# Reshaping a minibinder against a short-chain dehydrogenase

Our starting design was a 67-residue minibinder, which lay with its first helix against one of the target's helices and its first strand paired with a target strand. The target was an SDR family NAD(P)-dependent oxidoreductase from Weissella confusa. Every structure and binding effect you will hear about was a prediction model's best guess, and none was measured.

The target sequence: MPVFSGDMERTAWEFEAQELLDIYKVDFIGPYELTKGLLPVLQKNNGTIINVSTPIEPGKWWHPLGYMAAKAPLNVMTKDFGLEFEQKGVPVEIFAVMPGAVSTDLNGHIQGDFVRTTENAAELILSFFFDDQNHNGQVINEDGSVVNYNPQH

The starting binder: MTRAPRRRLLRFLRRLLRRGDPERAADDDPSAGGGVHSIVIDPATGDATIFFDVPGEPPRPARLSDE

Structure prediction before any mutation:
């Protein structure tokens, strides 16, 4: 199962600290800085920000610490920015889509077609933009369900 | 609400995702959509900015209007 041999196969306690910081800078700080820099224009034009993220619940066969730890704050940012946009009357929508979370099927013995094509992934990601629904502050699973880190009874 | 150009935006995103497609020899992360991290859309102009990277390159934004 060589498809996910990079950071996704590494033992969690074998990451160097600087390596974790570098992944964090790209996968979280980059999107954060892009959003921050464009927000004044987006406020004027009722813009939309779509973050591409990943599930942060470790699976038995898929638990890449560096990648997951860098994408976790992106999910937090999405929810927090969405909340503040609503509270402060900022007319900008932000949401996240997790198009490849089914990679748990890459646990070394799955041969299925669980890896989306680029065409299908693009269609999925943009489907939540074109569906005329308010997704502000949502982190959305590939099946359309919304992640809730603070579930109620 | 953005009515047009849906096809142009979809084609643009597909192209950037393809650069990171697992079918490429150096790319082994299909769950991240080939290094696309964020998509910022201005519906008044129909322009979009996509922040992405490919293996061996620093991450960078690309604008639909520059395509």

On the binder's helix, L9, L10, L13 and L17 covered the target's A121, A122, I125 and L126. Along its strand, H37, I39 and I41 made backbone hydrogen bonds to the target's V52, I50 and T48, while V40 nestled among target L34, L38, L42 and I49. This design was our first reference, and every replacement was made in the binder.

## H37D+I41Y

Besides pairing with the target strand, H37 touched the target's V26 and hydrogen-bonded to its K71, and I41 rested against its F129. By the model's reckoning, this mutant bound far more weakly than the reference.

The backbone bonds survived and Y41 still met F129, but the binder moved, and its V40 lost target L34. D37 formed a salt bridge with K71, yet also sat near the target's D27, so repulsion may have offset that gain.

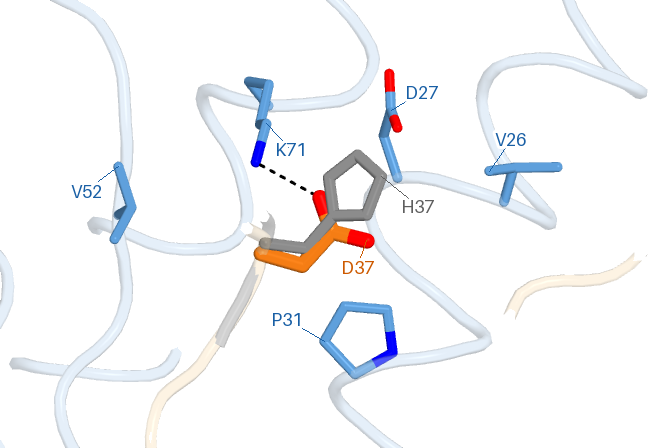
H37D beside target V26, D27, P31, V52 and K71, with the old side chain gray, the new one orange and target residues blue. Dashes in these pictures mark polar contacts in a single prediction; only those that persist from model to model count as bonds in the text.

## R6K+L17E+T49V

R6 lay against the target's F130, L17 against its T118, A121 and A122, and T49 grazed its L34 and L38. The predicted effect on binding was very unfavorable.

The model could not place this mutant with confidence. My suspect would be L17E, which put a charge where leucine had covered small, mostly nonpolar side chains.

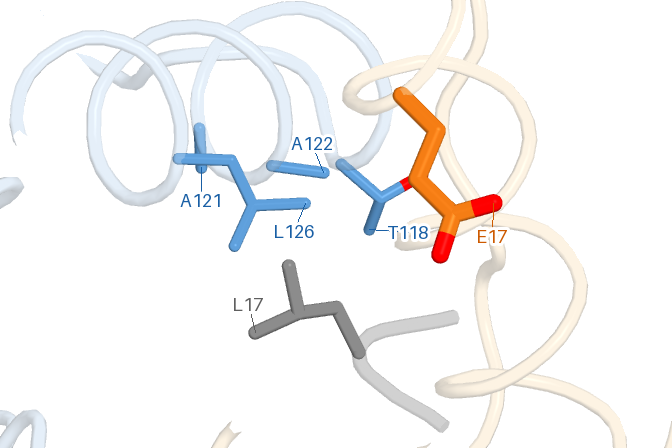
L17E near target T118, A121, A122 and L126, overlaid on the reference pose.

## I41V+A44L

I41 joined the strand pairing and touched target F129, while A44 sat against target N45. With these replacements, computed affinity fell steeply.

No reliable arrangement emerged. Valine suits a strand but may have been too short to reach F129, or leucine may have crowded the loop beside N45.

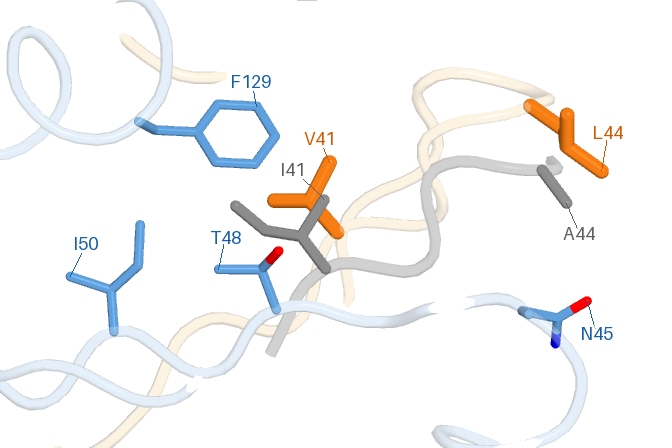
I41V+A44L with target N45, T48, I50 and F129.

## L17Y+S31A+F51W

L17 covered the target's A121 and A122, S31 brushed its Y67 and G100, and F51 lay over its G30 and P31. The model judged this mutant a much weaker binder.

Its position on the target was uncertain. Tyrosine and tryptophan both added bulk where the binder already lay close to the target, so crowding was plausible at either site.

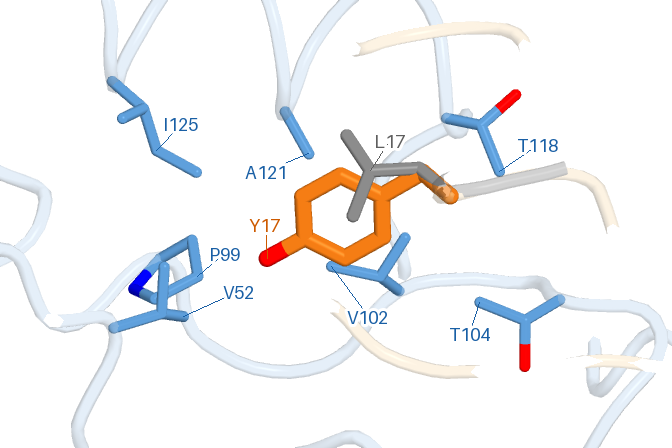
L17Y among target V52, P99, V102, T118, A121 and I125.

## R14F+I39V+I41M

R14 touched the target's E119, and I39 and I41 paired with its I50 and T48. For predicted binding, the combination was strongly unfavorable.

There was no trustworthy pose to inspect. Phenylalanine removed a positive charge beside a glutamate, and methionine gave up the beta-branching that favors a strand; either could have mattered.

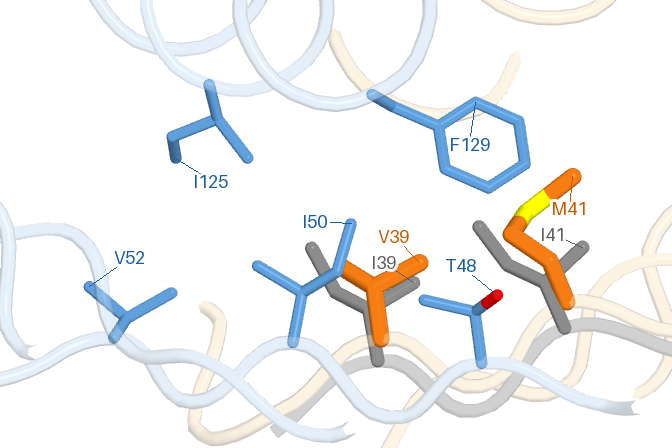
I39V and I41M near target T48, I50, V52, I125 and F129.

## R18M+P30L+V36I

R18 rested on target T118, P30 on target V3, and V36 just reached target V52. Once these were replaced, modelled affinity dropped sharply.

The model settled on no convincing complex, and the old contacts offered little explanation. Losing proline may have loosened the binder's loop.

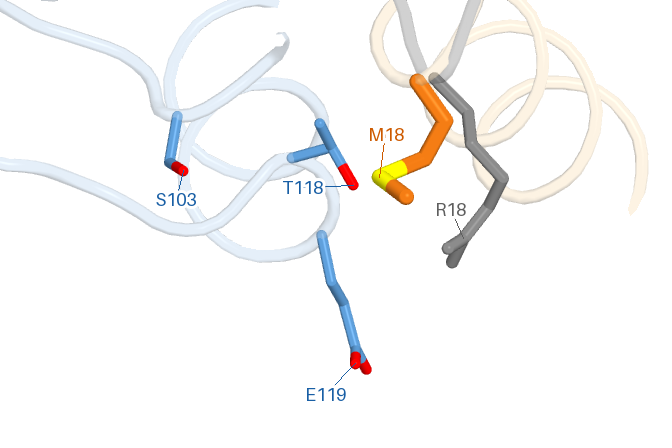
R18M beside target S103, T118 and E119.

## D29S+F51A

D29 skimmed the target's V3, M8 and Y67, and F51 covered its G30 and P31. In the model's estimation, this mutant bound about as well as the reference, which we kept.

S29 made no lasting contact, and A51 only grazed target P31 and L34. The binder resettled, bringing its H37, T49 and D53 against target P31, L34 and V26, respectively. Those contacts perhaps compensated, and the aromatic ring appeared dispensable.

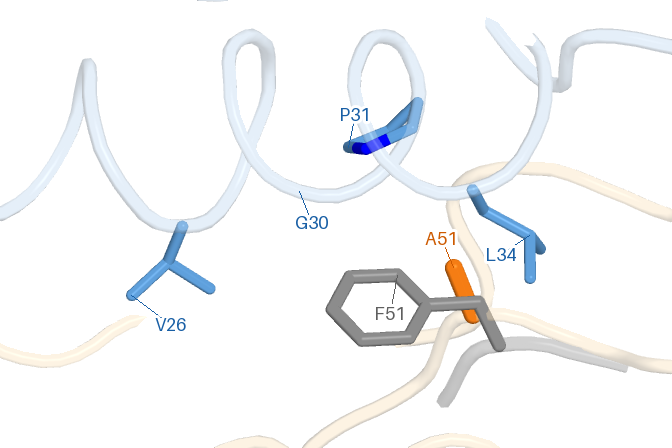
F51A facing target V26, G30, P31 and L34.

## L13R+D21R

L13 sat among the target's A122, I125 and L126, whereas D21 had no regular partner on the target. The computed effect on binding was heavily unfavorable.

No dependable pose was found. Burying arginine's charge in that greasy patch would be costly, which made L13R the likelier cause.

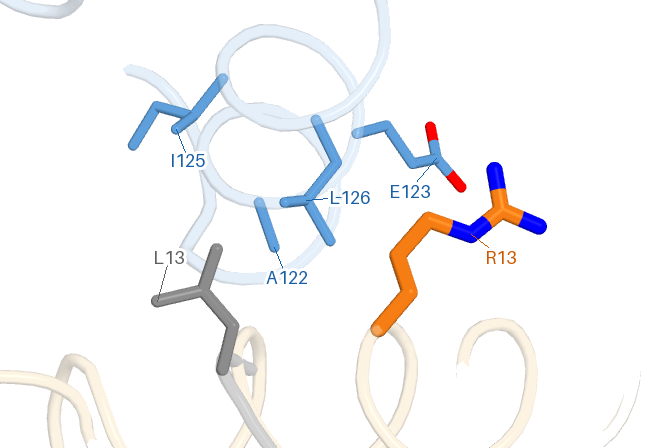
L13R near target A122, E123, I125 and L126, overlaid on the reference pose.

## L13K+R14K+R18E

Here L13 was replaced along with R14 and R18, which touched the target's E119 and T118. Predicted affinity plunged.

Again the binder could not be placed reliably. Lysine, like arginine, brought charge to the nonpolar seat of L13, and R18E added negative charge near an acidic stretch of the target. Both could have contributed.

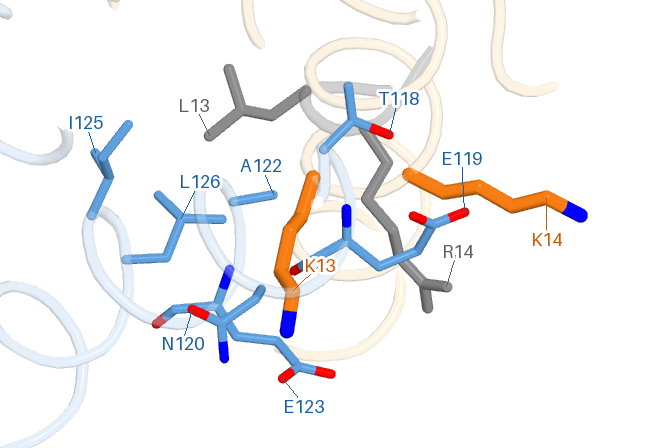
L13K and R14K along target E119, A122, I125 and L126, overlaid on the reference pose.

## F51R+P61L

F51 lay over the target's G30 and P31, while P61 made no consistent contact. By the model's reckoning, this mutant was a stronger binder, and it became the reference.

R51 hydrogen-bonded to the backbone of target V26 and lay along G30 and L34, and L61 also reached L34. As the pose adjusted, the binder's I39 gained contact with target I50, while its H37 let go of target V26 and K71.

Arginine can lay its hydrocarbon stem on a surface and offer hydrogen bonds from its tip, and leucine added nonpolar cover nearby. That seemed a good match for this helix, though we could not divide the credit.

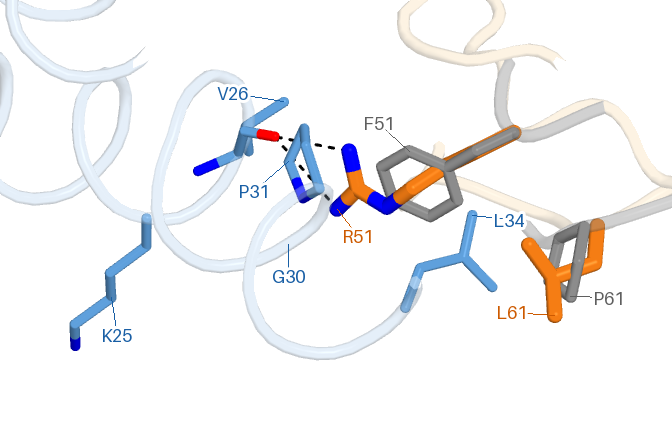
F51R+P61L against target K25, V26, G30, P31 and L34.

## R18K+I39Q

In the new reference, R18 touched target T118, and I39 met target I50 through both a backbone bond and close packing. The effect on modelled binding was very unfavorable.

K18 kept its contact, but Q39 merely brushed the target's I49 and I50. Its backbone bond was gone, as was the bond from binder S38 to target N51. Glutamine, polar and unbranched at the beta carbon, probably unsettled the pairing.

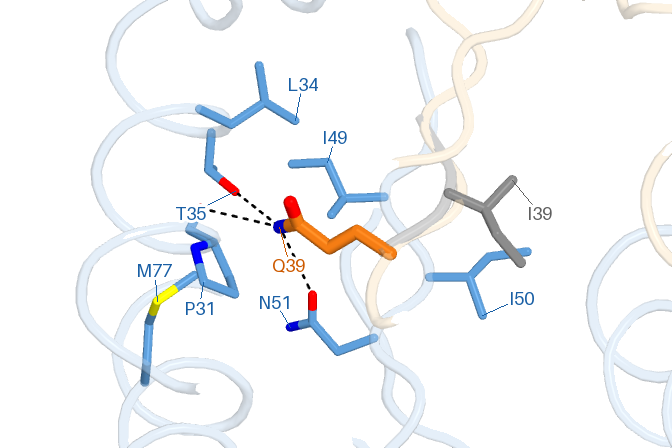
I39Q near target L34, I49, I50 and N51.

## D42A+P43L

D42 hydrogen-bonded to the target's N45, and P43 leaned on its N46. With both replaced, expected affinity fell a long way.

A42 lost that bond, and the strand slid by two residues. L43 now paired with target T48 and touched I50 and F129, while binder I39 paired with target V52. Proline lacks a backbone hydrogen to donate, so it may have marked the strand's end and, with aspartate, held the alignment.

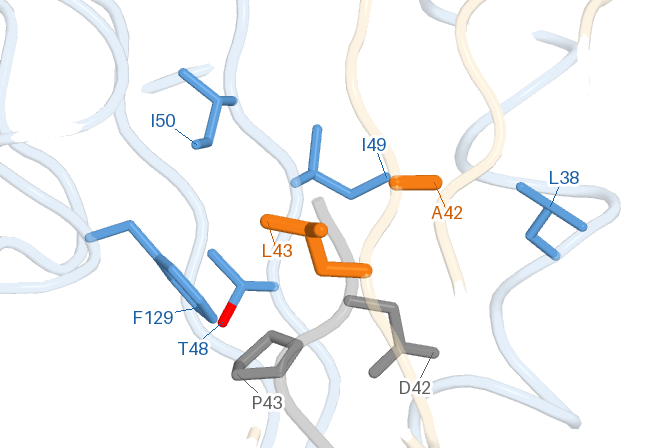
D42A+P43L with target L38, T48, I49, I50 and F129, the old binder overlaid on the new pose.

## L13P+P22L+I41D

L13 occupied the patch around target I125, P22 had no stable contact, and I41 touched target F129. The model rated this mutant a far weaker binder.

It gave no credible pose. Proline tends to break a helix, and aspartate suits neither a strand nor a phenylalanine neighbor, so both main binding elements may have suffered.

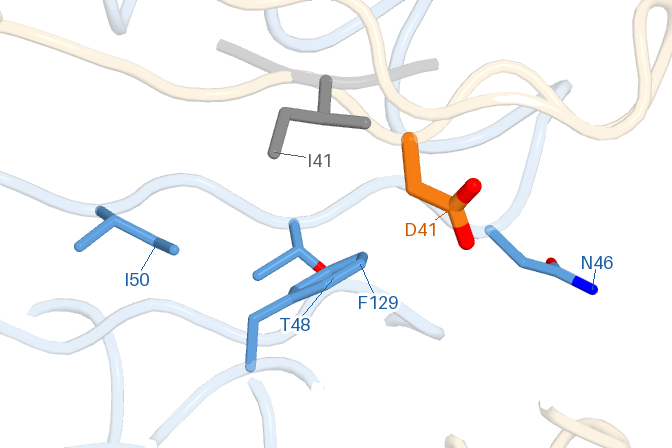
I41D beside target N46, T48, I50 and F129.

## P5Q+A26S+T49I

In the reference, neither P5 nor T49 held a steady contact, and A26 only skimmed the target's F4. The predicted effect on binding was favorable, and we carried all three replacements forward in a new reference.

The pose moved, but Q5 and S26 stayed clear of the target, and the binder's I49 only brushed target L38. Contacts did not explain the gain. Perhaps glutamine suited the helix, or isoleucine steadied the second strand.

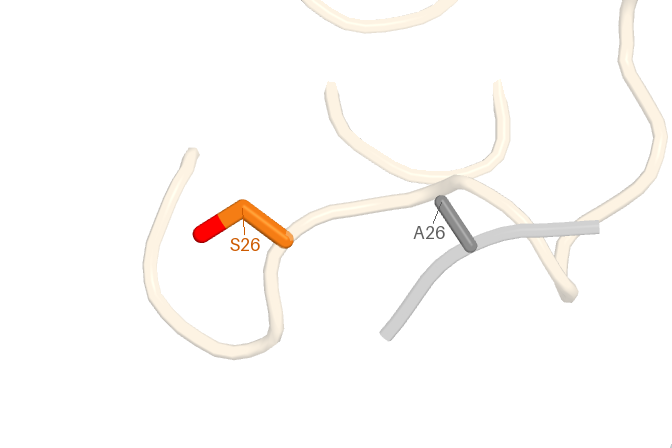
A26S with the old binder overlaid on the new pose and no target residue near enough to draw.

## L9M+D27E

L9 rested on the target's L126, and the binder's D27 lightly touched target G6 and D7. Computed affinity was essentially preserved, and the reference stood.

M9 kept L126 and reached target F130, E27 had no steady partner, and binder R18 gained a salt bridge to target D105. Methionine apparently served as well as leucine, but the extra contacts brought no clear benefit.

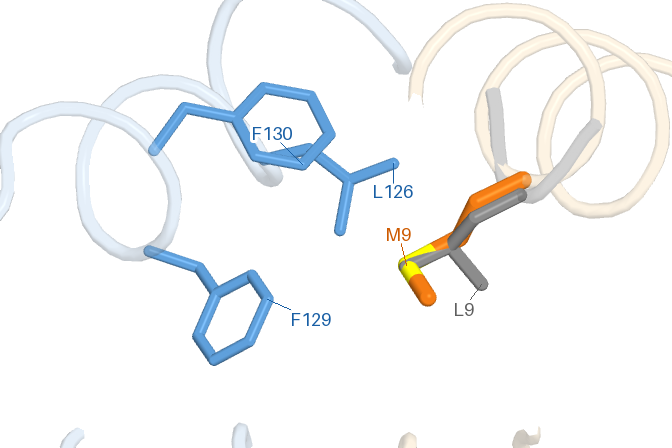
L9M against target L126, F129 and F130.

## H37Q+I41Q+A48L

H37 and I41 paired with the target's V52 and T48, I41 also touched its F129, and A48 had no regular contact. As the model saw it, this mutant bound much more weakly.

Both glutamines kept their backbone bonds, Q37 touched target V26, and L48 stayed unengaged. Q41, however, lost F129, and the binder's helix shifted, its L13 leaving target L126 and its R14 leaving T118 and E119. Losing a nonpolar side chain at position 41 may have disturbed the helix as well.

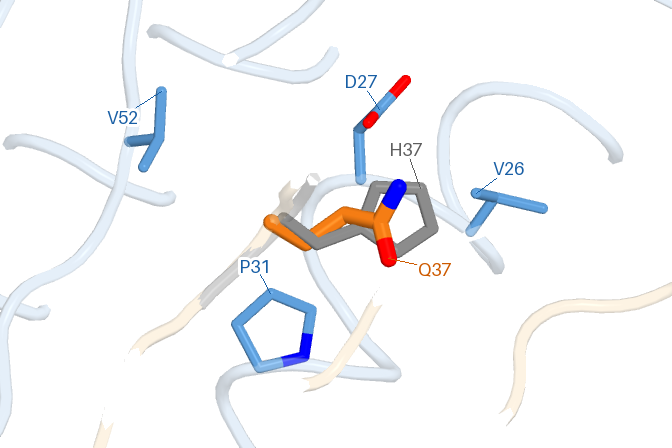
H37Q near target V26, D27, P31 and V52.

## What the target asked of a binder

The best design carried P5Q+A26S+T49I+F51R+P61L. It was predicted to bind far better than the start, with a confidently modelled interface.

Its sequence: MTRAQRRRLLRFLRRLLRRGDPERASDDDPSAGGGVHSIVIDPATGDAIIRFDVPGEPPRLARLSDE

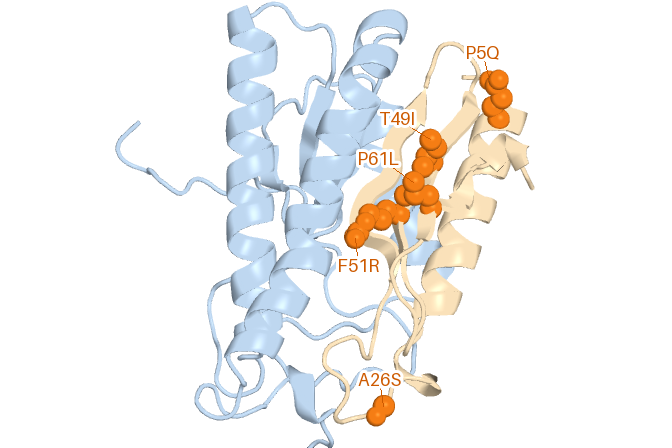
The final complex, with the target pale blue, the binder pale orange and side chains that differ from the start as orange spheres.

So what did the predictions favor? On the binder's helix, they favored leucines at 10, 13 and 17 over the target's A121 to L126, with leucine or methionine at 9. On the strand, they favored unbroken backbone pairing from 37 to 41, with I39 against target I50, V40 in the pocket around target L38, and I41 against target F129, followed by D42 and P43. Beside the target's V26 to L34, they favored the binder's R51 and L61 together.

Mutants with charge or proline at binder position 13, charge or an aromatic ring at 17, glutamine at 39, or any tested substitute for I41 all had much poorer predicted binding. Because replacements always came in groups, take these as things to avoid on reasonable suspicion. The predicted gains came from keeping the central helix and strand contacts and changing the residues around them.